Nanobody design against a Xanthomonadaceae DUF2924 domain-containing protein

Target sequence: MRRLKPGTRLLRAWQGKTYTVTVADPGFVYEGKTYGSLSVIAREITGTPWSGPVFFGLKKVASAKAAT

Starting nanobody, numbered sequentially along its chain: QVQLVESGGSLVQPGGSLRLSCAASGRTSSLSAMGWFRQAPGKEREFVAAISWSANITNYADSAKGRFTLSRDNTKNTVYLQMNSLKPDDTAVYYCAAQLGLTFILDEDFFDYWGQGTQVTVSS

Here is the predicted structure of the unmutated complex.
């Protein structure tokens, strides 16, 4: 998995809105607040549990494994 | 697979203008961003400008702000870089680059598709 450098901006469009996250050292900044993980941010955005790396396109879903 | 073809590189005088274009073809339905990087002789490749495909938000390097404008034509999956007030320091090979996926990540390492480059030379 490719590493995110501090200062990198992530722009994720989802359901008609765009969400911006800035990579910090440590953690991530979203809406002026620092988070320890992208998964917490993804849950705030969607209202459901998500893998943050999957939601933000940093990790591909392993759907070819057909069950896991 | 996405193929990128740049065009528009030329020799221009200082203070001049030039418009670069980049056309994307192939599996373009999942584009997250397209943009431009440049590399001058003896220097590392540097970010110039990129546009988020789904959010329609444009980002510029400090060196490009106020002089360069990035725009797009969604009907042809094409981006244009209008370069005004060109300086000798703008001389470089300009590369079109693209990102696929759900998120635009403003980091060169996440642009997986690159064109061959088009030469821009600013000289009297």
């Amino acid at each position: 998995m490719r590493r995110l450098k501090p200062g990198t901006r992530l722009l994720r469009a989802w359901q008609g809105k765009t969400y911006t996250v800035t990579v910090a050292d440590p953690g991530f900044v979203y809406e002026g607040k620092t988070y320890g993980s992208l998964s917490v941010i993804a849950r705030e955005i969607t209202g459901t549990p998500w893998s943050g790396p999957v939601f933000f396109g940093l990790k591909k879903v392993a759907s070819a494994k057909a069950a896991t | 697979q996405v193929q990128l073809v740049e065009s528009g590189g030329s020799l221009v005088q200082p203070g001049g203008s030039l418009r670069l274009s980049c056309a994307a073809s192939g599996r373009t339905s999942s584009l997250s961003a397209m943009g431009w990087f440049r590399q001058a002789p003896g220097k590392e490749r540097e970010f110039v400008a990129a546009i988020s495909w789904s959010a329609n938000i444009t980002n510029y390097a400090d060196s490009a702000k106020g002089r360069f404008t990035l725009s797009r034509d969604n009907t042809k999956n094409t981006v244009y870089l209008q370069m005004n007030s060109l300086k000798p320091d703008d001389t470089a090979v300009y590369y079109c680059a693209a990102q696929l996926g759900l998120t635009f990540i403003l980091d060169e390492d996440f642009f997986d598709y690159w064109g061959q480059g088009t030469q821009v030379t600013v000289s009297s």

All structures here come from models, and every effect on binding is a prediction drawn from them, not a measurement.

1. What happens when the binder's CDR3 takes L102D and T103Q? Computed binding drops sharply, and the starting design remains the parent. In the parent, Leu102 rests against target Arg12, while Thr103 touches target Leu10, Leu11, Arg12 and Phe56 and hydrogen-bonds to the Phe56 backbone. The variant cannot be placed reliably. Glutamine may be too long for threonine's niche, but either replacement could be responsible.

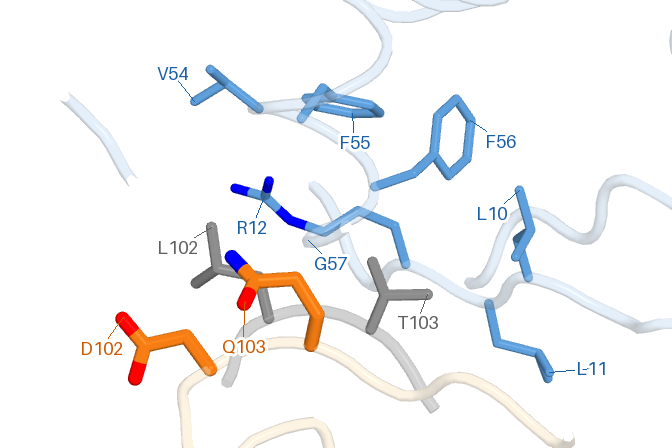
L102D and T103Q near target Leu10, Leu11, Arg12 and Phe56, with old side chains gray, new ones orange and target residues blue. These views use one predicted model apiece and draw its polar contacts as dashes; the text counts only contacts that most of the models share.

2. How do L102E and F104M fare in CDR3? They are predicted to be neutral, so the parent stays. Glu102 keeps leucine's contact with target Arg12 and adds a salt bridge. Met104, like phenylalanine, lies against target Leu11 and hydrogen-bonds to it backbone to backbone. The new charge pair brings no net gain, perhaps because it must compete with water.

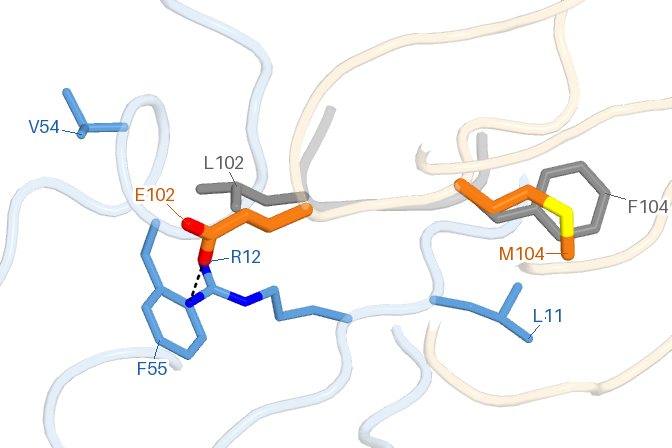
L102E and F104M beside target Leu11 and Arg12.

3. What about I57W in CDR2 with F104L in CDR3? The pair scores above the parent and is carried forward. Ile57 touches target Leu11 and Thr18, whereas tryptophan touches only Leu11. Leu104 retains the backbone hydrogen bond to Leu11 but lacks phenylalanine's side-chain contact. These thinner contacts do not explain the gain.

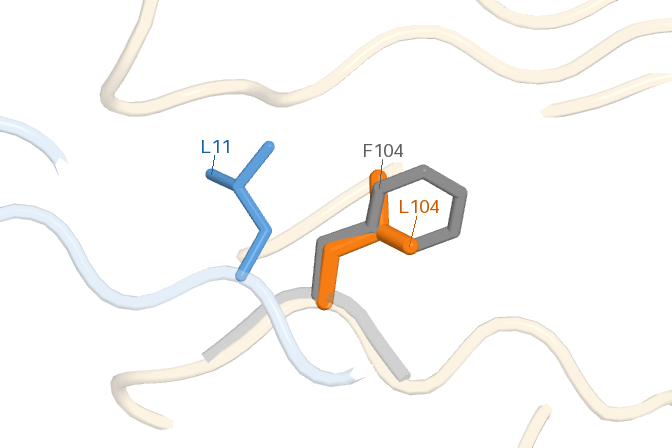
F104L next to target Leu11.

4. What follows from W57T in CDR2 and L100V in CDR3? Computed binding goes up, making this the new parent. The much smaller Thr57 still reaches target Leu11, and binder position 100 has no lasting target contact before or after. Binder Leu104 and Leu106 now also meet Leu11, and binder Ala55 trades packing against target Thr18 for a backbone hydrogen bond to it. The smaller side chains may let the loops settle closer.

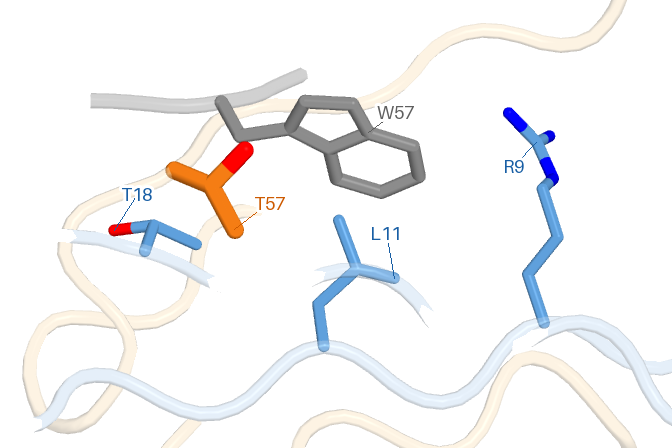
W57T with target Arg9, Leu11 and Thr18.

5. Where do S30T in CDR1 and A55N in CDR2 leave the design? It scores far below the parent, which is kept. Neither serine nor threonine at binder position 30 engages the target consistently. Asn55 bonds to target Thr18 through its side chain, where alanine uses its backbone, and binder Thr57 loses target Leu11. The larger residue plausibly nudges CDR2 out of position.

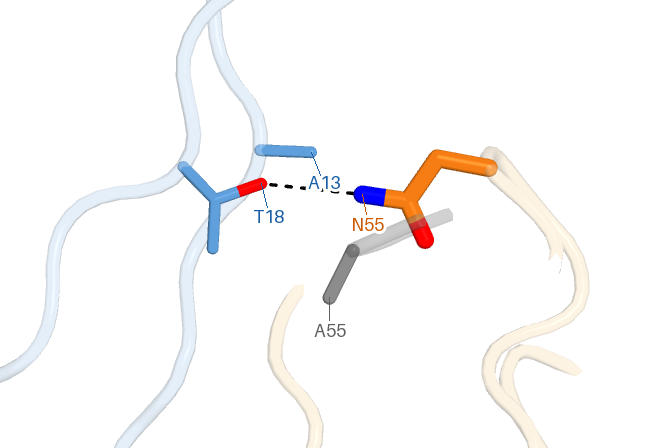
A55N near target Ala13 and Thr18, with the old binder laid onto the new pose.

6. How does CDR3 respond to F110Q and Y113H? The replacements are predicted to be deleterious and are dropped. Binder Phe110 sits against target Arg2, Leu4 and Leu58, but glutamine only grazes the first two. The salt bridges from binder Asp109 to target Lys5 and binder Asp112 to target Arg2 also disappear. Binder position 113 has no stable contact either way, so losing the nonpolar ring at 110 is the likelier cause.

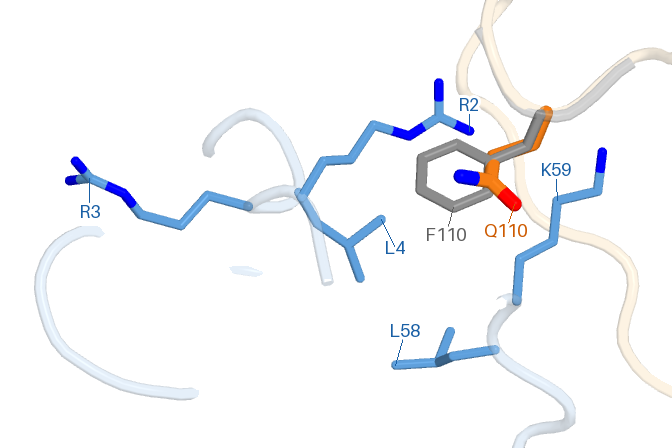
F110Q among target Arg2, Leu4 and Leu58.

7. And if the same positions take F110W and Y113L? The design scores level with the parent, which stands. Trp110 preserves the contacts with target Arg2, Leu4 and Leu58 and adds a hydrogen bond to the target's Arg3 backbone. Binder Asp107 gains one to target Thr8, while Leu113, like tyrosine, makes no lasting contact. A larger ring seems to fit, though the extra bonds yield no evident advantage.

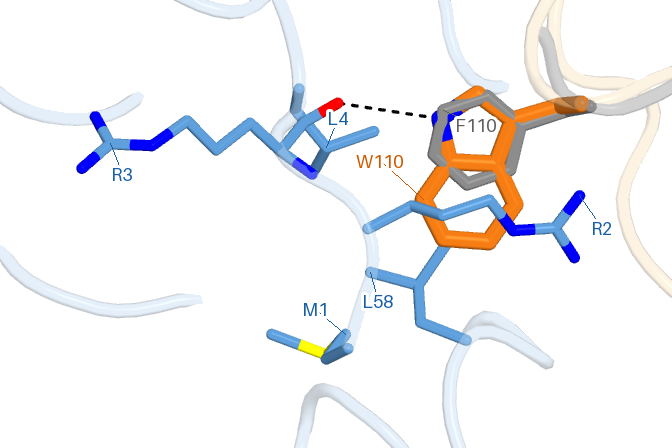
F110W alongside target Arg2, Arg3, Leu4 and Leu58.

8. What is the effect of N59I in CDR2 with L102I in CDR3? Computed binding rises steeply, and the variant becomes the parent. Asn59 hydrogen-bonds to target Arg9; isoleucine instead joins the side chains around target Leu11. Ile102 lies against target Arg12 as leucine does, and binder Ile105 loses target Leu58. Covering more of Leu11 with nonpolar surface is a plausible reason, though this round cannot separate the two replacements.

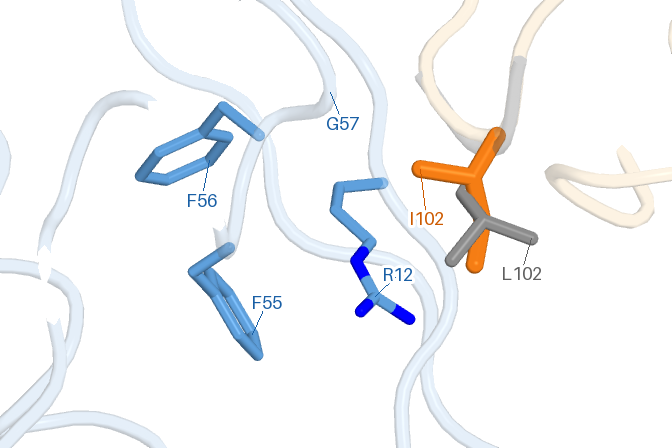
L102I beside target Arg12, Phe55, Phe56 and Gly57.

9. What comes of T103W and D107W in CDR3? They are predicted to be strongly deleterious, and the parent is retained. Tryptophan displaces both the closely surrounded Thr103, with its bond to the target's Phe56 backbone, and Asp107, which forms a salt bridge with target Lys5. No trustworthy binding arrangement emerges. Crowding at 103 and the lost charge at 107 could each contribute.

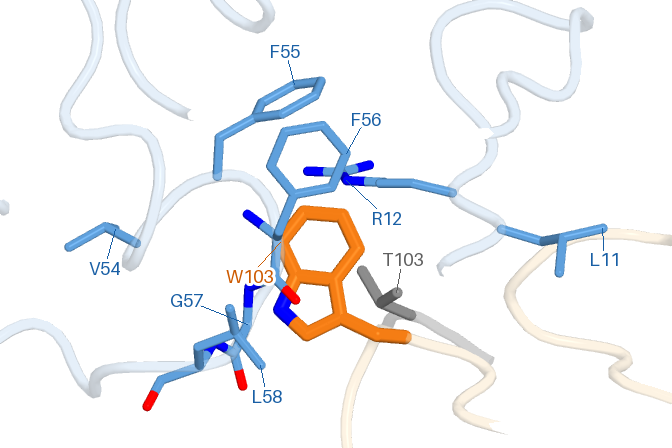
T103W near target Leu11, Arg12 and Phe56, with the variant laid onto the earlier design's pose.

10. How do L104Y and L106M affect CDR3, where it pairs with a target strand? The variant scores well below the parent and is set aside. Like the leucines, Tyr104 contacts target Leu11, Met106 contacts target Arg9 and Leu11, and both keep their backbone hydrogen bonds. Binder Ile102 gains target Gly57, but binder Ile59 loses Leu11. The new shapes may disturb the cluster around Leu11, although so little change hardly explains so large a fall.

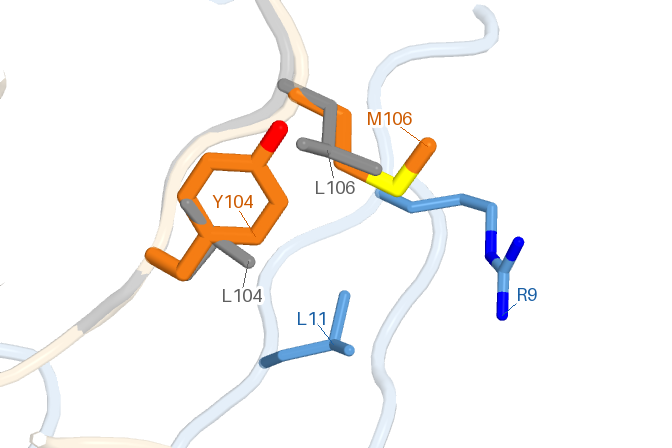
L104Y and L106M against target Arg9 and Leu11.

11. What about smaller side chains there, L104V and L106S? Computed binding goes down a long way, so the parent stays. The backbone pairing survives, and Ser106 adds a bond to the target's Arg9 backbone, but neither new side chain packs against target Leu11. Binder Ala55 loses target Leu11 and Thr18, and binder Asp109 loses target Lys5. New contacts elsewhere, with target Arg9 and Leu58, apparently cannot make up for uncovering Leu11.

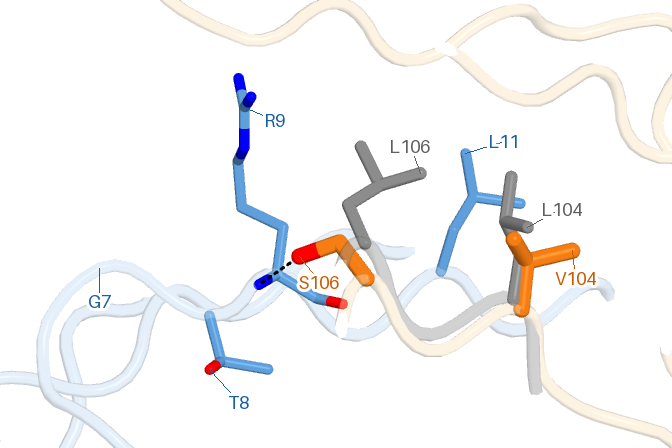
L104V and L106S with target Thr8, Arg9 and Leu11.

12. Where do I102R and L104F in CDR3 lead? The design lands far below the parent and is not kept. Arg102 touches target Arg12, as isoleucine does, and bonds to the target's Val54 backbone, but it brings two positive charges together. Phe104 keeps leucine's contacts with target Leu11, while binder Leu106 loses its own. Charge repulsion probably contributes, and restoring phenylalanine may cost something too.

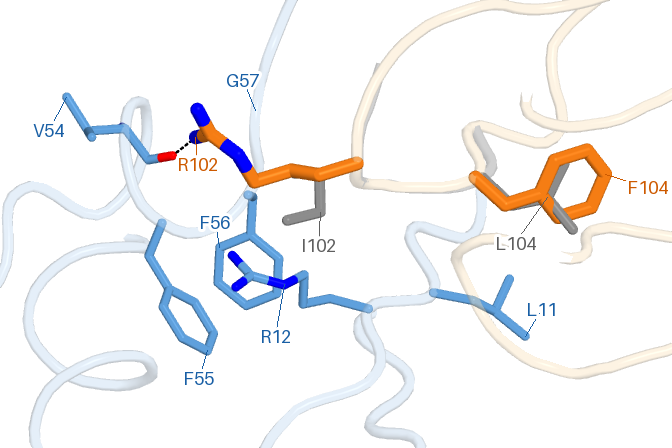
I102R and L104F near target Leu11, Arg12 and Val54.

13. What do D107Q and F110P do in CDR3? The predicted effect is severely deleterious, leaving the parent in place. In the parent, Asp107 pairs with target Lys5 and Phe110 lies across target Arg2, Arg3 and Leu4. The variant has no dependable placement on the target. Glutamine removes the charge, while proline removes the ring and constrains the backbone, and any of these could matter.

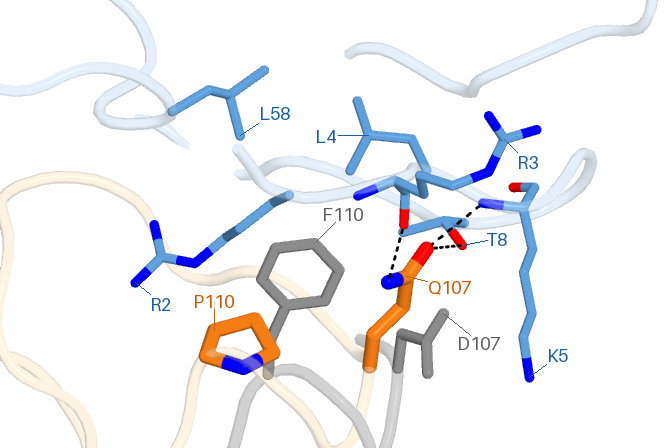
D107Q and F110P by target Arg2, Arg3, Leu4 and Lys5.

14. How does A55L in CDR2 combine with L104V in CDR3? Computed binding falls heavily, and the parent holds. Leu55 touches target Leu11, Ala13 and Thr18 but gives up alanine's backbone bond to Thr18. Val104 keeps leucine's contacts with Leu11 this time. Despite gains at target Gly57 and Leu58, binder Thr57 loses Leu11, binder Thr103 loses target Leu10, and binder Asp109 loses target Lys5. Bulk at 55 may shift the whole fit, though valine could share responsibility.

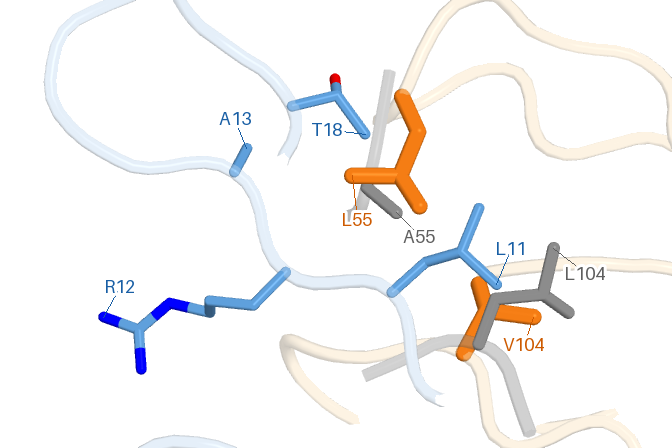
A55L and L104V around target Leu11, Ala13 and Thr18.

15. What results from T103V and D112I in CDR3? The pair scores far below the parent and is discarded. Valine is about threonine's size and still touches target Leu10, Arg12 and Phe56, exchanging Leu11 for Gly57, but it has no hydroxyl to bond with the Phe56 backbone. Ile112 gives up aspartate's salt bridge with target Arg2 and finds no stable substitute. Either lost polar interaction could underlie the decline.

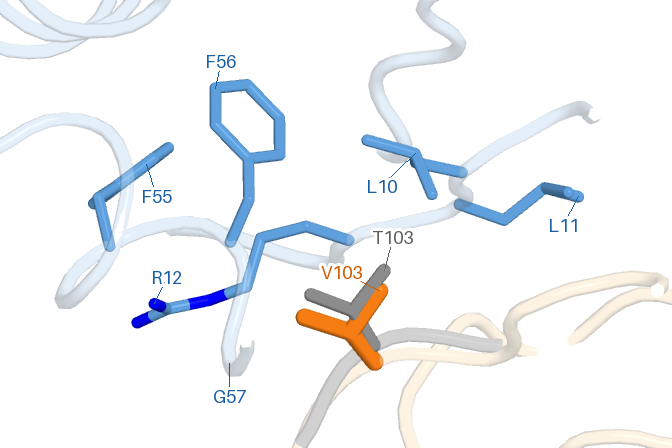
T103V amid target Leu10, Arg12, Phe56 and Gly57.

16. How do S54N and A55V play out in CDR2? Computed binding goes down, and the parent is unchanged. Asn54, like serine, only brushes target Ala13. Val55 keeps alanine's contact with target Leu11 and backbone bond to target Thr18, and also reaches target Arg12 and Ala13. Yet binder Thr57 loses Leu11, as with asparagine and leucine at 55, which suggests little spare room there.

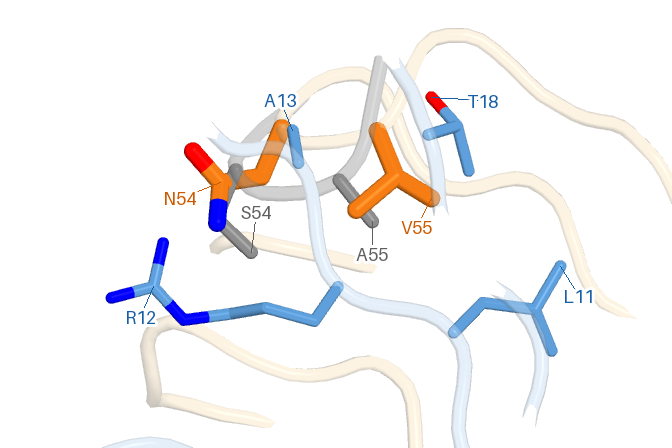
S54N and A55V near target Leu11, Arg12, Ala13 and Thr18.

The best design comes from round 8. It differs from the start by I57T, N59I, L100V, L102I and F104L, scores far above it, and has a confidently predicted interface.

Final sequence: QVQLVESGGSLVQPGGSLRLSCAASGRTSSLSAMGWFRQAPGKEREFVAAISWSANTTIYADSAKGRFTLSRDNTKNTVYLQMNSLKPDDTAVYYCAAQVGITLILDEDFFDYWGQGTQVTVSS

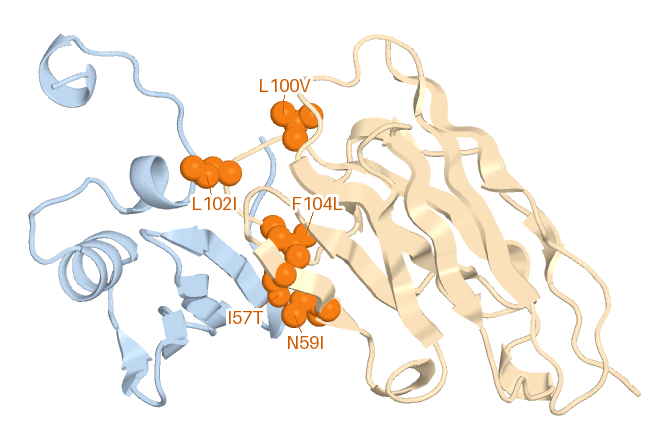
The final complex, with the target pale blue, the binder pale orange and side chains that differ from the start as orange spheres.

What does this target want from a binder? Because replacements come in pairs, preferences at single positions are inferences. The predictions favor a CDR3 whose backbone pairs with target Arg9 and Leu11, with Leu11 enclosed by binder Ala55, Thr57, Ile59, Leu104 and Leu106. They favor threonine at binder position 103, small enough to fit and able to bond with the target's Phe56 backbone, beside Ile102 against target Arg12 and Ile105 against target Leu10. Toward the target's N-terminus, they favor an aromatic ring at binder position 110 and aspartates at 107, 109 and 112, facing target Lys5 and Arg2.

The predictions argue against enlarging binder Ala55, replacing Thr103, placing a positive charge at 102, disturbing the leucines at 104 and 106, or removing the ring at 110 and the acids around it. Added hydrogen bonds and salt bridges do not reliably raise computed binding, while the largest predicted gain accompanies closer nonpolar cover of target Leu11.